Designing a minibinder against a DUF4404 protein from Thalassospira

The surface that the binder covers is built from helices, with a patch of nonpolar side chains bordered by polar and charged ones. It belongs to a DUF4404 domain-containing protein from Thalassospira, and the sequence used here may be one domain of that protein. Every effect on binding described below comes from computation, as does every structure, and none has been measured.

The target sequence is: MSDLTNMIAAAIEAFNTIDAKYQMADINTQAKLSDTRNQAATALVKLRDKQLEQDTSINEADIAEMDQLTAQIKNGAALQKDFADFLGILAKYVAV

The starting binder, 64 residues long, is: QKRRITFAALLDLLAEVPDEPLEDVPAIMEARGYDAAAMPADSLEIAGRYLDRVREVNRRRRAQ

Predicted structure:
């Protein structure tokens, strides 16, 4: 399994965990964070696009950082920070 | 017994049915047991960008 495939799997888990919290948030929180959530979703799409056409070199440490983020999300971090941290990791690989 | 779809599962679904119009995707979701109404409003539009890329790649492969 390639590092790109592993990174996509890690990013999917992180995004799904954040998005589950987002979907359970109240309507005011969702409205406040909708642009940020959509940026994160777009970044995930761009990462999936690379799998369709390109070999992209992935640093294994970034995969580990994504896994650590998933654990932090489950420990009750604020949604805005969760999305920002997700975007910060993916910004190394996709235009954010 | 309808389930919430994750965004990643939505992307996978679109890759499985790349010829389906985006407006028909909610019905396909319901047929597969997902609650289409529970999906955040912008998810389908963003996932549609992925579908456009899948279609573009498929066109290139057919042209070769």

In the starting model, the binder meets the target through its first and third helices and nearby loops. Binder Phe7, Leu11, Ile46 and Tyr50 cover the target stretch that includes Ala41, Val45 and Leu52, while polar binder residues reach target Arg37, Asn38, Arg48 and Glu53. Each mutant is made from, and compared with, the best design so far, called the template. Changes always refer to binder positions.

Is the D42Y mutant likely to gain or lose affinity for the target? It is predicted to lose affinity. Binder Asp42, at the start of the third helix, lies against target Asn38 and forms a hydrogen bond with it. With tyrosine there, the binder cannot be placed reliably on the target. A short hydrogen-bond acceptor may suit the asparagine's amide better than a bulky ring does.

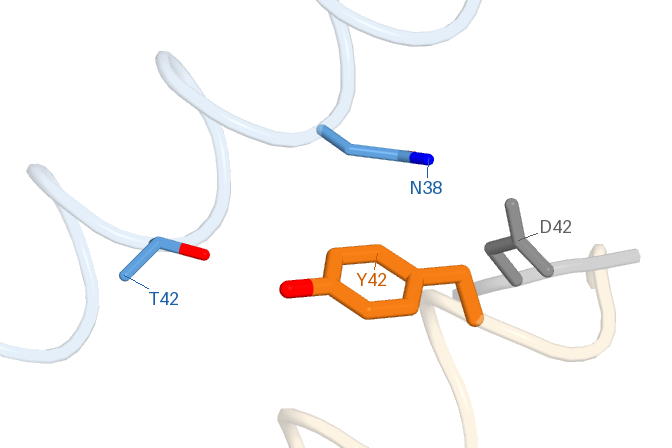
The D42Y change beside target Asn38 and Thr42, with the old side chain in gray, the new one in orange and target residues in blue. These views use one predicted model apiece and draw its polar contacts as dashes; the text follows the consensus of the predictions, so the two can differ.

Is it true that T6N, P40T and D42Q together would impair recognition of the target? True, predicted recognition is severely impaired. In the template, the binder's loop residue Thr6 rests on target Asn16, loop residue Pro40 meets target Gln23 and Arg37, and Asp42 bonds to target Asn38. The mutant yields no trustworthy bound structure, and the loss cannot be assigned to any one change.

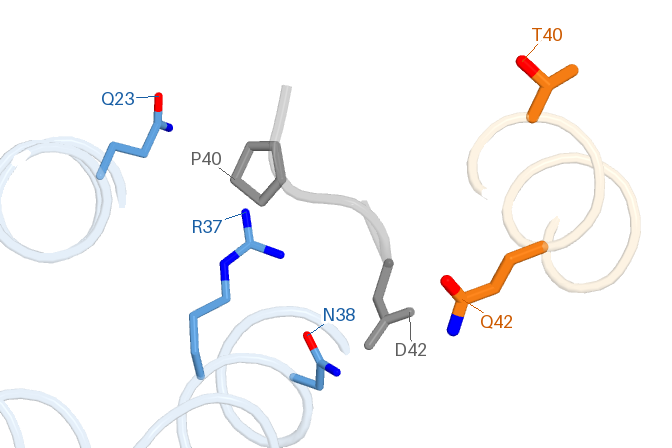
The P40T and D42Q changes, laid onto the template's pose, with target Gln23, Arg37 and Asn38.

Is the combination of A8V, I46W and Y50A a gain or a loss for binding? Seemingly a large loss, by the prediction. Binder Ala8 touches target Ile12, and binder Ile46 fits against target Asn38, Ala41 and Thr42. Binder Tyr50 covers target Val45, Arg48 and Leu52 and hydrogen bonds to that arginine. The new contacts are uncertain, but enlarging two interface side chains while removing a broad ring could create both crowding and a gap.

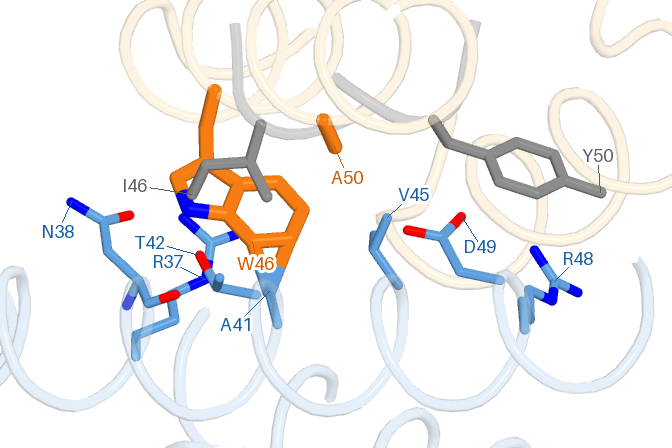
The I46W and Y50A changes among target residues including Asn38, Ala41, Thr42, Val45 and Arg48.

Does the E45R mutant bind more tightly or more loosely than the template? Much more tightly, according to the model. Binder Glu45, in the third helix, has no steady contact with the target, and the arginine replacing it only grazes target Asn38. So light a touch does not explain so large a gain. Swapping a negative charge for a positive one might improve the overall electrostatics or steady the binder's own helix. E45R is carried forward in the new template.

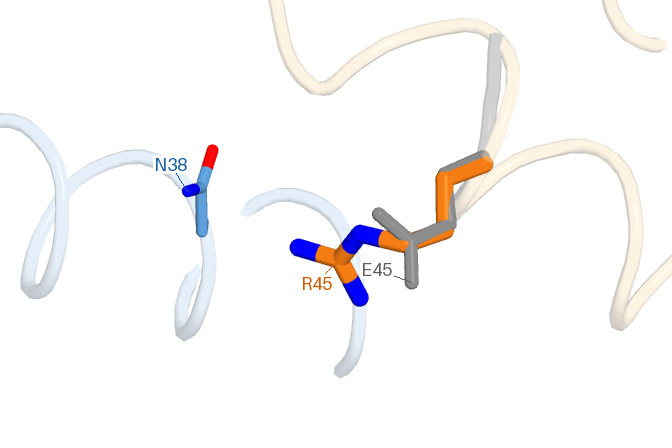
The E45R change with target Asn38.

Should we expect P40Y to raise or lower affinity? Affinity is expected to fall sharply. Binder Pro40 sits in the loop leading into the third helix, against target Gln23 and Arg37, and the tyrosine mutant has no dependable placement on the target. Proline is compact and restricts the backbone, so it may hold this loop in a shape that tyrosine cannot maintain.

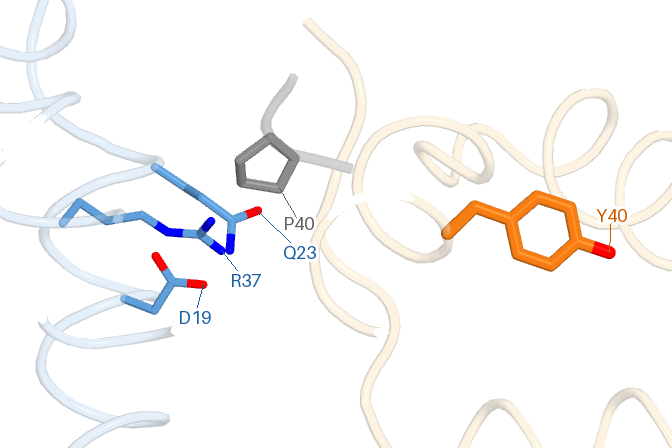
The P40Y change, laid onto the template's pose, with target Asp19, Gln23 and Arg37.

Would A15E impair recognition of the target? No, modelled recognition stays about steady. Binder Ala15, in the first helix, makes no lasting contact, whereas glutamate reaches target Arg48 and forms a salt bridge. The backbone of binder Ala8 also gains a hydrogen bond to that arginine, and binder Arg53 pairs with target Asp49, but binder Phe7 loses touch with target Leu44. Exposed charge pairs often do little more than repay the cost of displacing water, which may be the case here. The template keeps Ala15.

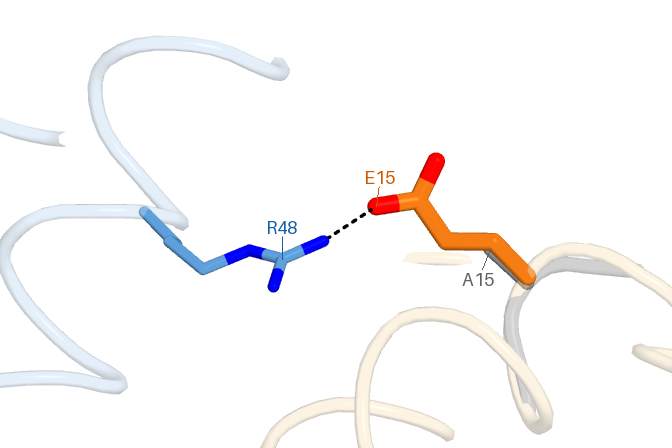
The A15E change with target Arg48.

Taken together, do F7W, P40Q and Y50M amount to a gain or a loss? They amount to a heavy loss of predicted binding. Binder Phe7 nestles among target Phe15, Ala41, Leu44 and Val45, where tryptophan may be too large. The other changes remove the loop proline near target Arg37 and the aromatic ring over target Val45, Arg48 and Leu52. No reliable complex emerges, and any of the three could be responsible.

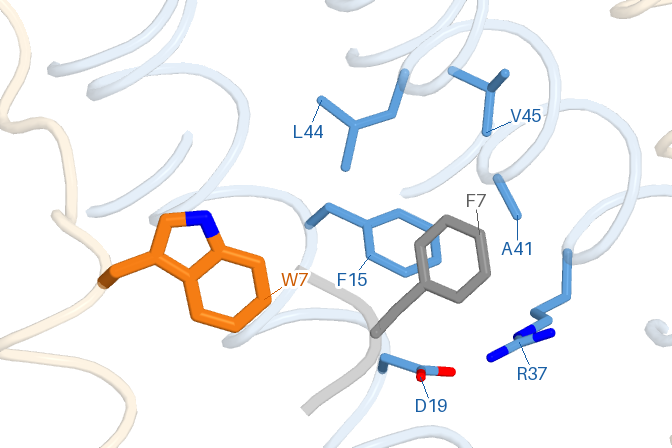
The F7W change, laid onto the template's pose, with target residues including Phe15, Ala41, Leu44 and Val45.

Does S43D tighten or loosen the binder's hold? The computed hold is tighter. Binder Ser43, early in the third helix, hydrogen bonds to target Arg37, and aspartate turns that contact into a salt bridge. Elsewhere, binder Leu11 gains contact with target Leu44, Ile46 with target Val45, and Arg53 forms a salt bridge with target Asp49. In exchange, binder Arg4 and Pro40 let go of target Gln23, and Thr6 leaves target Asn16. A side chain larger than serine may engage Arg37 more fully, although the wider adjustments could also contribute. S43D joins E45R in the template.

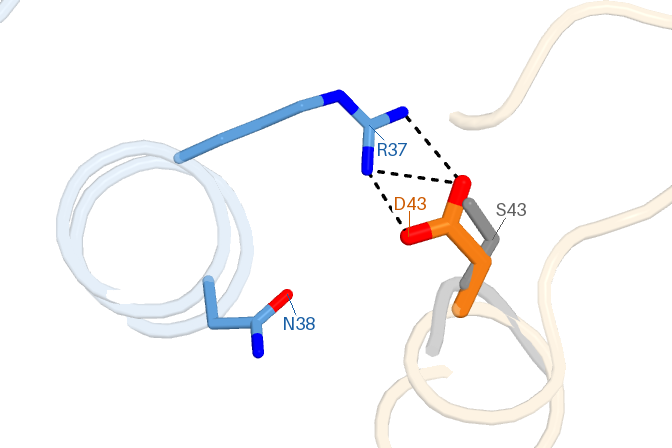
The S43D change with target Arg37 and Asn38.

Is the L11I mutant likely to gain or lose affinity? It is predicted to lose a great deal. Binder Leu11, in the first helix, lies against target Leu44, Val45 and Arg48. Isoleucine keeps the latter two but misses Leu44, and binder Tyr50 loses its hydrogen bond to target Arg48. Leucine and isoleucine are equal in size, so shape is the likely issue: isoleucine branches closer to the backbone and sits less comfortably in a helix.

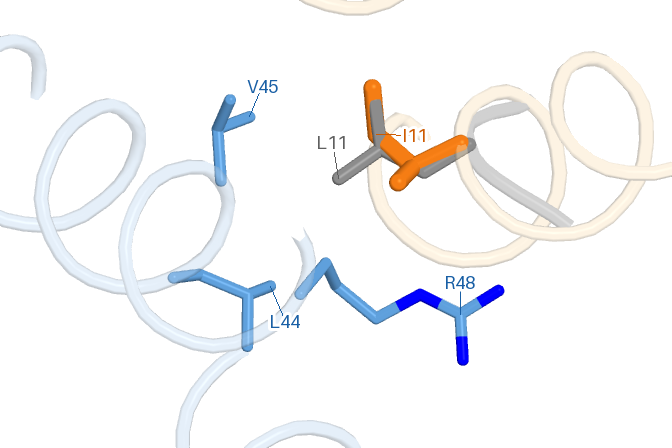
The L11I change with target Leu44, Val45 and Arg48.

Is it true that A41P would impair recognition? Not true, as predicted recognition is about the same. Binder position 41 lies in the loop before the third helix, and neither alanine nor proline makes a steady contact with the target. The loop appears to accept the stiffer residue without benefiting from it, and the change is not kept.

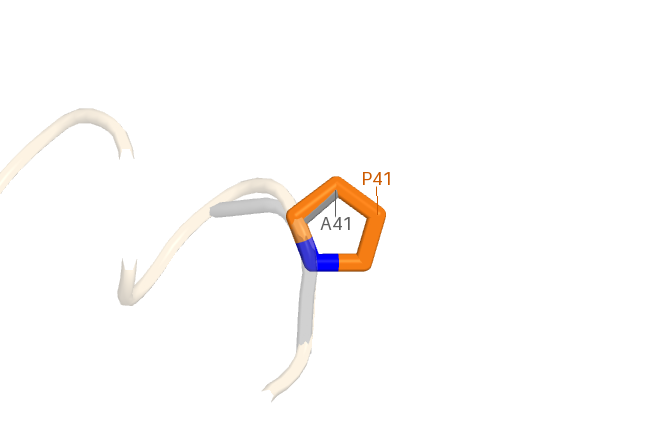
The A41P change, with no target residue close enough to be drawn.

Is the mutant carrying L11K, D42N and Y50E a gain or a loss for binding? The calculation points to a large loss. Binder Leu11 and Tyr50 both cover target Val45 and its neighbours, while binder Asp42 bonds to target Asn38. Where the mutant would sit is unclear. Pressing charged lysine and glutamate against a largely nonpolar patch is probably costly, though their effects cannot be separated from each other or from that of D42N.

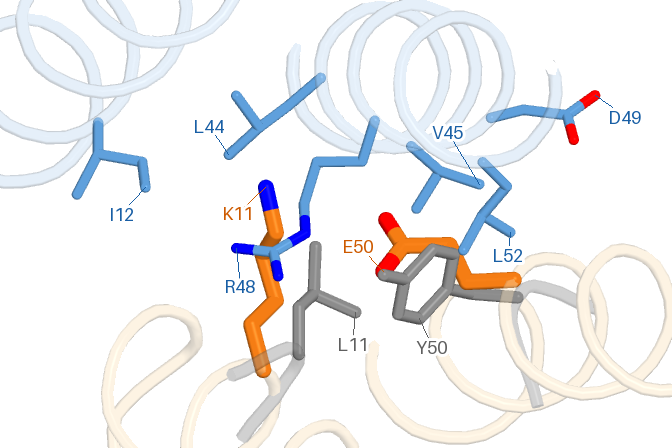
The Y50E and L11K changes, laid onto the template's pose, with target residues including Leu44, Val45, Arg48 and Leu52.

Does the D43L mutant bind more tightly or more loosely than the template? Neither, for it is modelled to bind about as well. The salt bridge from binder Asp43 to target Arg37 gives way to leucine leaning on the same residue. Arginine offers a hydrocarbon stem as well as a charged tip, and either kind of contact seems to serve. This suggests that the earlier gain over serine does not depend on negative charge. Asp43 stays in the template.

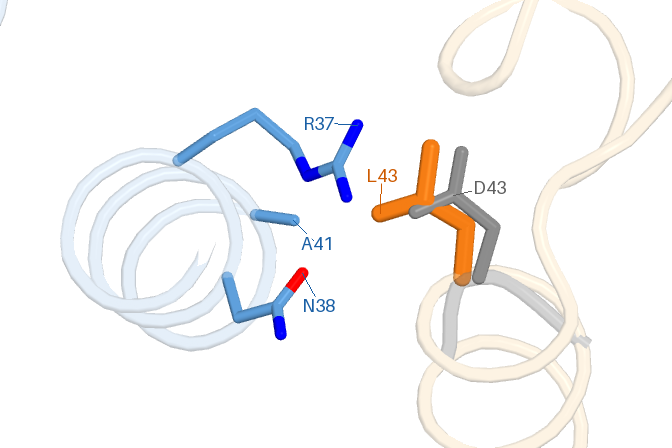
The D43L change with target Arg37, Asn38 and Ala41.

Is V54I likely to add affinity or take it away? Likely neither, since predicted affinity holds. Binder Val54, in the third helix, touches target Leu52, and isoleucine does the same. There seems to be room for the extra carbon but nothing new for it to reach, so the template retains valine.

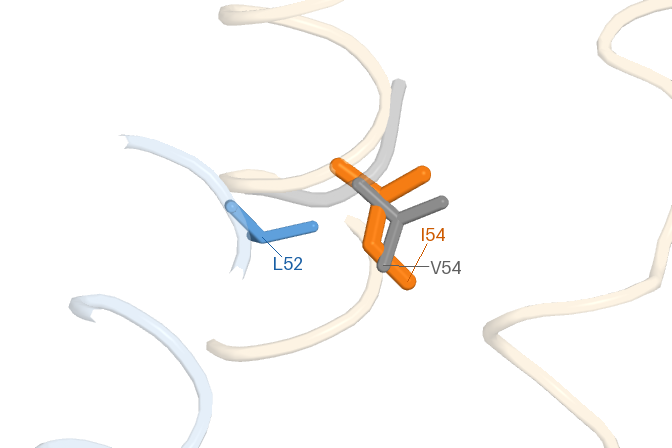
The V54I change with target Leu52.

Would recognition of the target suffer from D12F? Yes, it is predicted to suffer badly. Binder Asp12, in the first helix, forms a salt bridge with target Arg48. Phenylalanine cannot supply that pairing, and the model finds no convincing way to seat the mutant. The loss may reflect the missing charge, the intrusion of a large ring at a polar spot, or both.

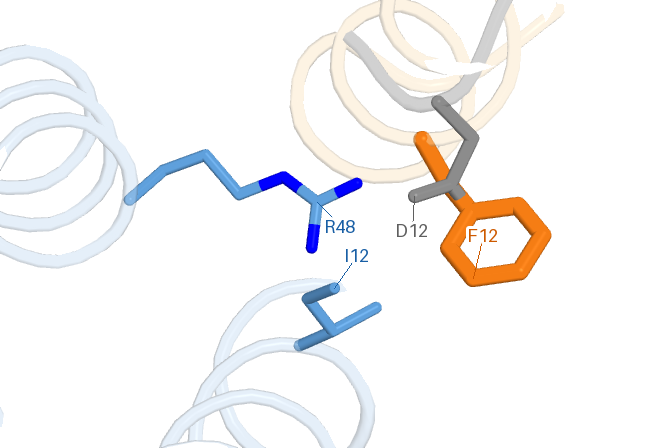
The D12F change with target Ile12 and Arg48.

Are A15E, Y50F and R53K together a gain or a loss for binding? Seemingly a gain, as computed. Binder Ala15 only brushes target Arg48 in this template, and glutamate makes a salt bridge there. Binder Phe50 gives up tyrosine's hydrogen bond but still covers target Val45, Arg48 and Leu52. Binder Lys53 keeps the salt bridge to target Glu53, stays against target Asp49 without the former charge pairing, and adds contact with target Leu52.

Elsewhere, binder Thr6 regains target Asn16, Ile46 trades target Val45 for Thr42, and Leu11 loses target Leu44 and Arg48. Binder Glu56 also comes near the like-charged target Glu53. No single change can take the credit, and A15E alone makes little difference on an earlier template. The contacts lost with L11I are lost here too, so they alone seem not to explain that mutant's decline. All three changes enter the template.

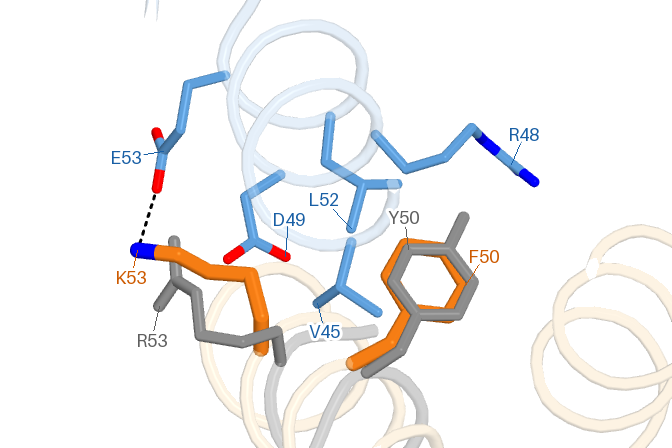
The Y50F and R53K changes with target Val45, Arg48, Asp49, Leu52 and Glu53.

Does F50L make binding tighter or looser? Far looser, the model predicts. Binder Phe50 spans target Val45, Arg48 and Leu52, and with leucine the bound arrangement becomes uncertain. Leucine is also nonpolar, so this position probably needs the reach and flat face of an aromatic ring. That reading fits the poor showing of the combined mutants with alanine, methionine or glutamate here.

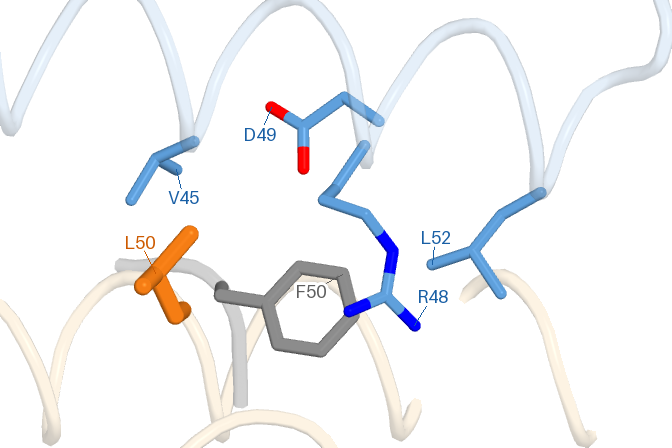
The F50L change, laid onto the template's pose, with target Val45, Arg48, Asp49 and Leu52.

Is the I46Q mutant likely to gain or lose affinity? A steep loss is expected. Binder Ile46, in the third helix, fits against target Asn38, Ala41 and Thr42, and the glutamine mutant cannot be positioned with any certainty. The methyl groups of the target's alanine and threonine plausibly suit a compact nonpolar partner better than a flexible amide that needs hydrogen bonds.

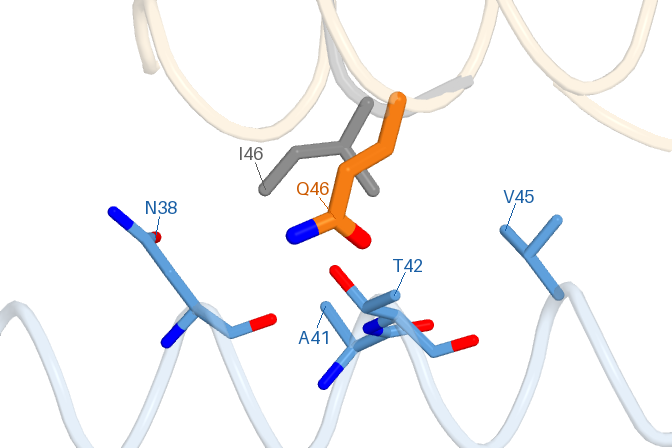
The I46Q change, laid onto the template's pose, with target Asn38, Ala41, Thr42 and Val45.

Is it true that P40S would impair recognition? True, modelled recognition is greatly impaired. Binder Pro40 makes only glancing contact with target Arg37 in this template, and serine has no steady contact at all. The binder shifts, parting its Ile46 from target Thr42, its Val54 from target Leu52 and its Glu56 from target Glu53. Since both small serine and large tyrosine fare badly here, proline's value probably lies in shaping the loop that positions the third helix.

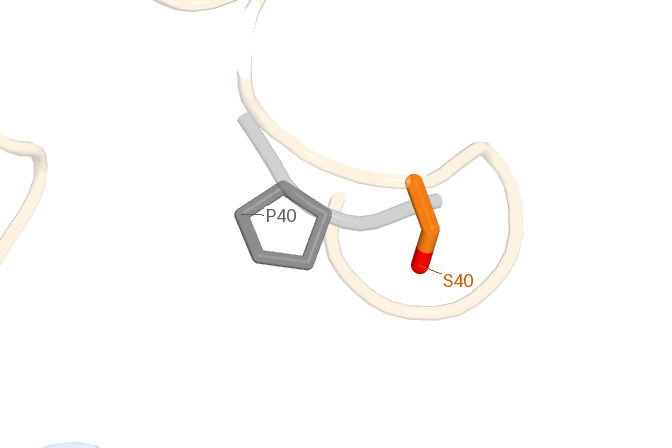
The P40S change, with the old binder laid onto the new pose and no target residue close enough to be drawn.

On the present template, is D42Y a gain or a loss for binding? It is a predicted loss, as on the starting design. This time the contacts can be read: binder Tyr42 still lies against target Asn38 but lacks aspartate's hydrogen bond to it. A new contact between binder Arg4 and target Gln23 does not make up the difference. This supports the inference that the short, hydrogen-bonding side chain suits the position.

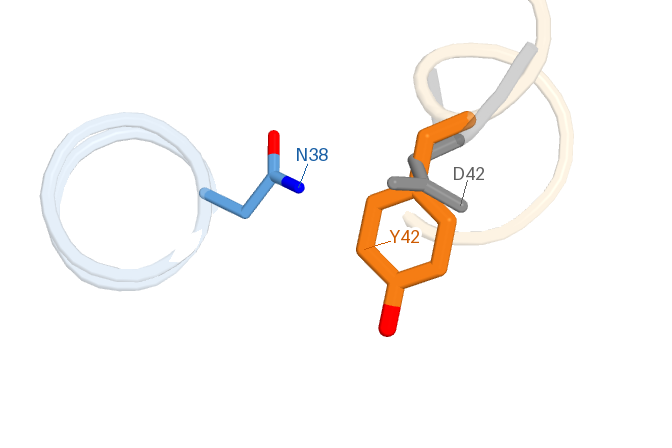
The D42Y change with target Asn38.

The best design overall carries A15E, S43D, E45R, Y50F and R53K. Its predicted binding is far better than that of the starting design, and its interface is modelled with confidence.

Its sequence is: QKRRITFAALLDLLEEVPDEPLEDVPAIMEARGYDAAAMPADDLRIAGRFLDKVREVNRRRRAQ

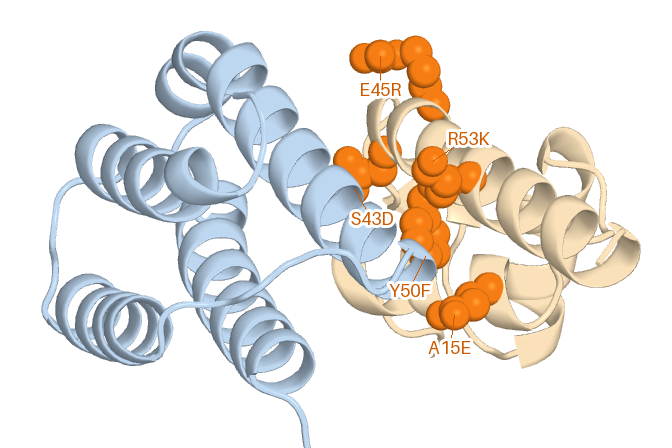
The whole final complex, with the target in pale blue, the binder in pale orange and side chains that differ from the start as orange spheres.

The predictions favor a binder that covers the target's Ala41, Val45 and Leu52 with closely fitted nonpolar side chains. In the first helix these are Phe7, which also reaches target Phe15, and Leu11, for which even isoleucine is a poor substitute. In the third helix they are Ile46, an aromatic ring at position 50 that need not carry a hydroxyl, and valine or isoleucine at 54.

Around this patch, the favored design pairs binder Asp12 and Glu15 with target Arg48, with stronger evidence for the need for Asp12. Binder Asp42 hydrogen bonds to target Asn38, and either aspartate or leucine at 43 engages target Arg37. Binder Lys53 and Arg60 pair with target Glu53, while binder Arg61 bonds to the backbone of target Leu52. The predictions also strongly favor binder Pro40, and arginine over glutamate at 45, though neither has much direct contact. They argue against replacing that proline, putting polar or charged residues on the nonpolar patch, removing the ring at 50, or exchanging Asp12 or Asp42 for a bulky aromatic side chain.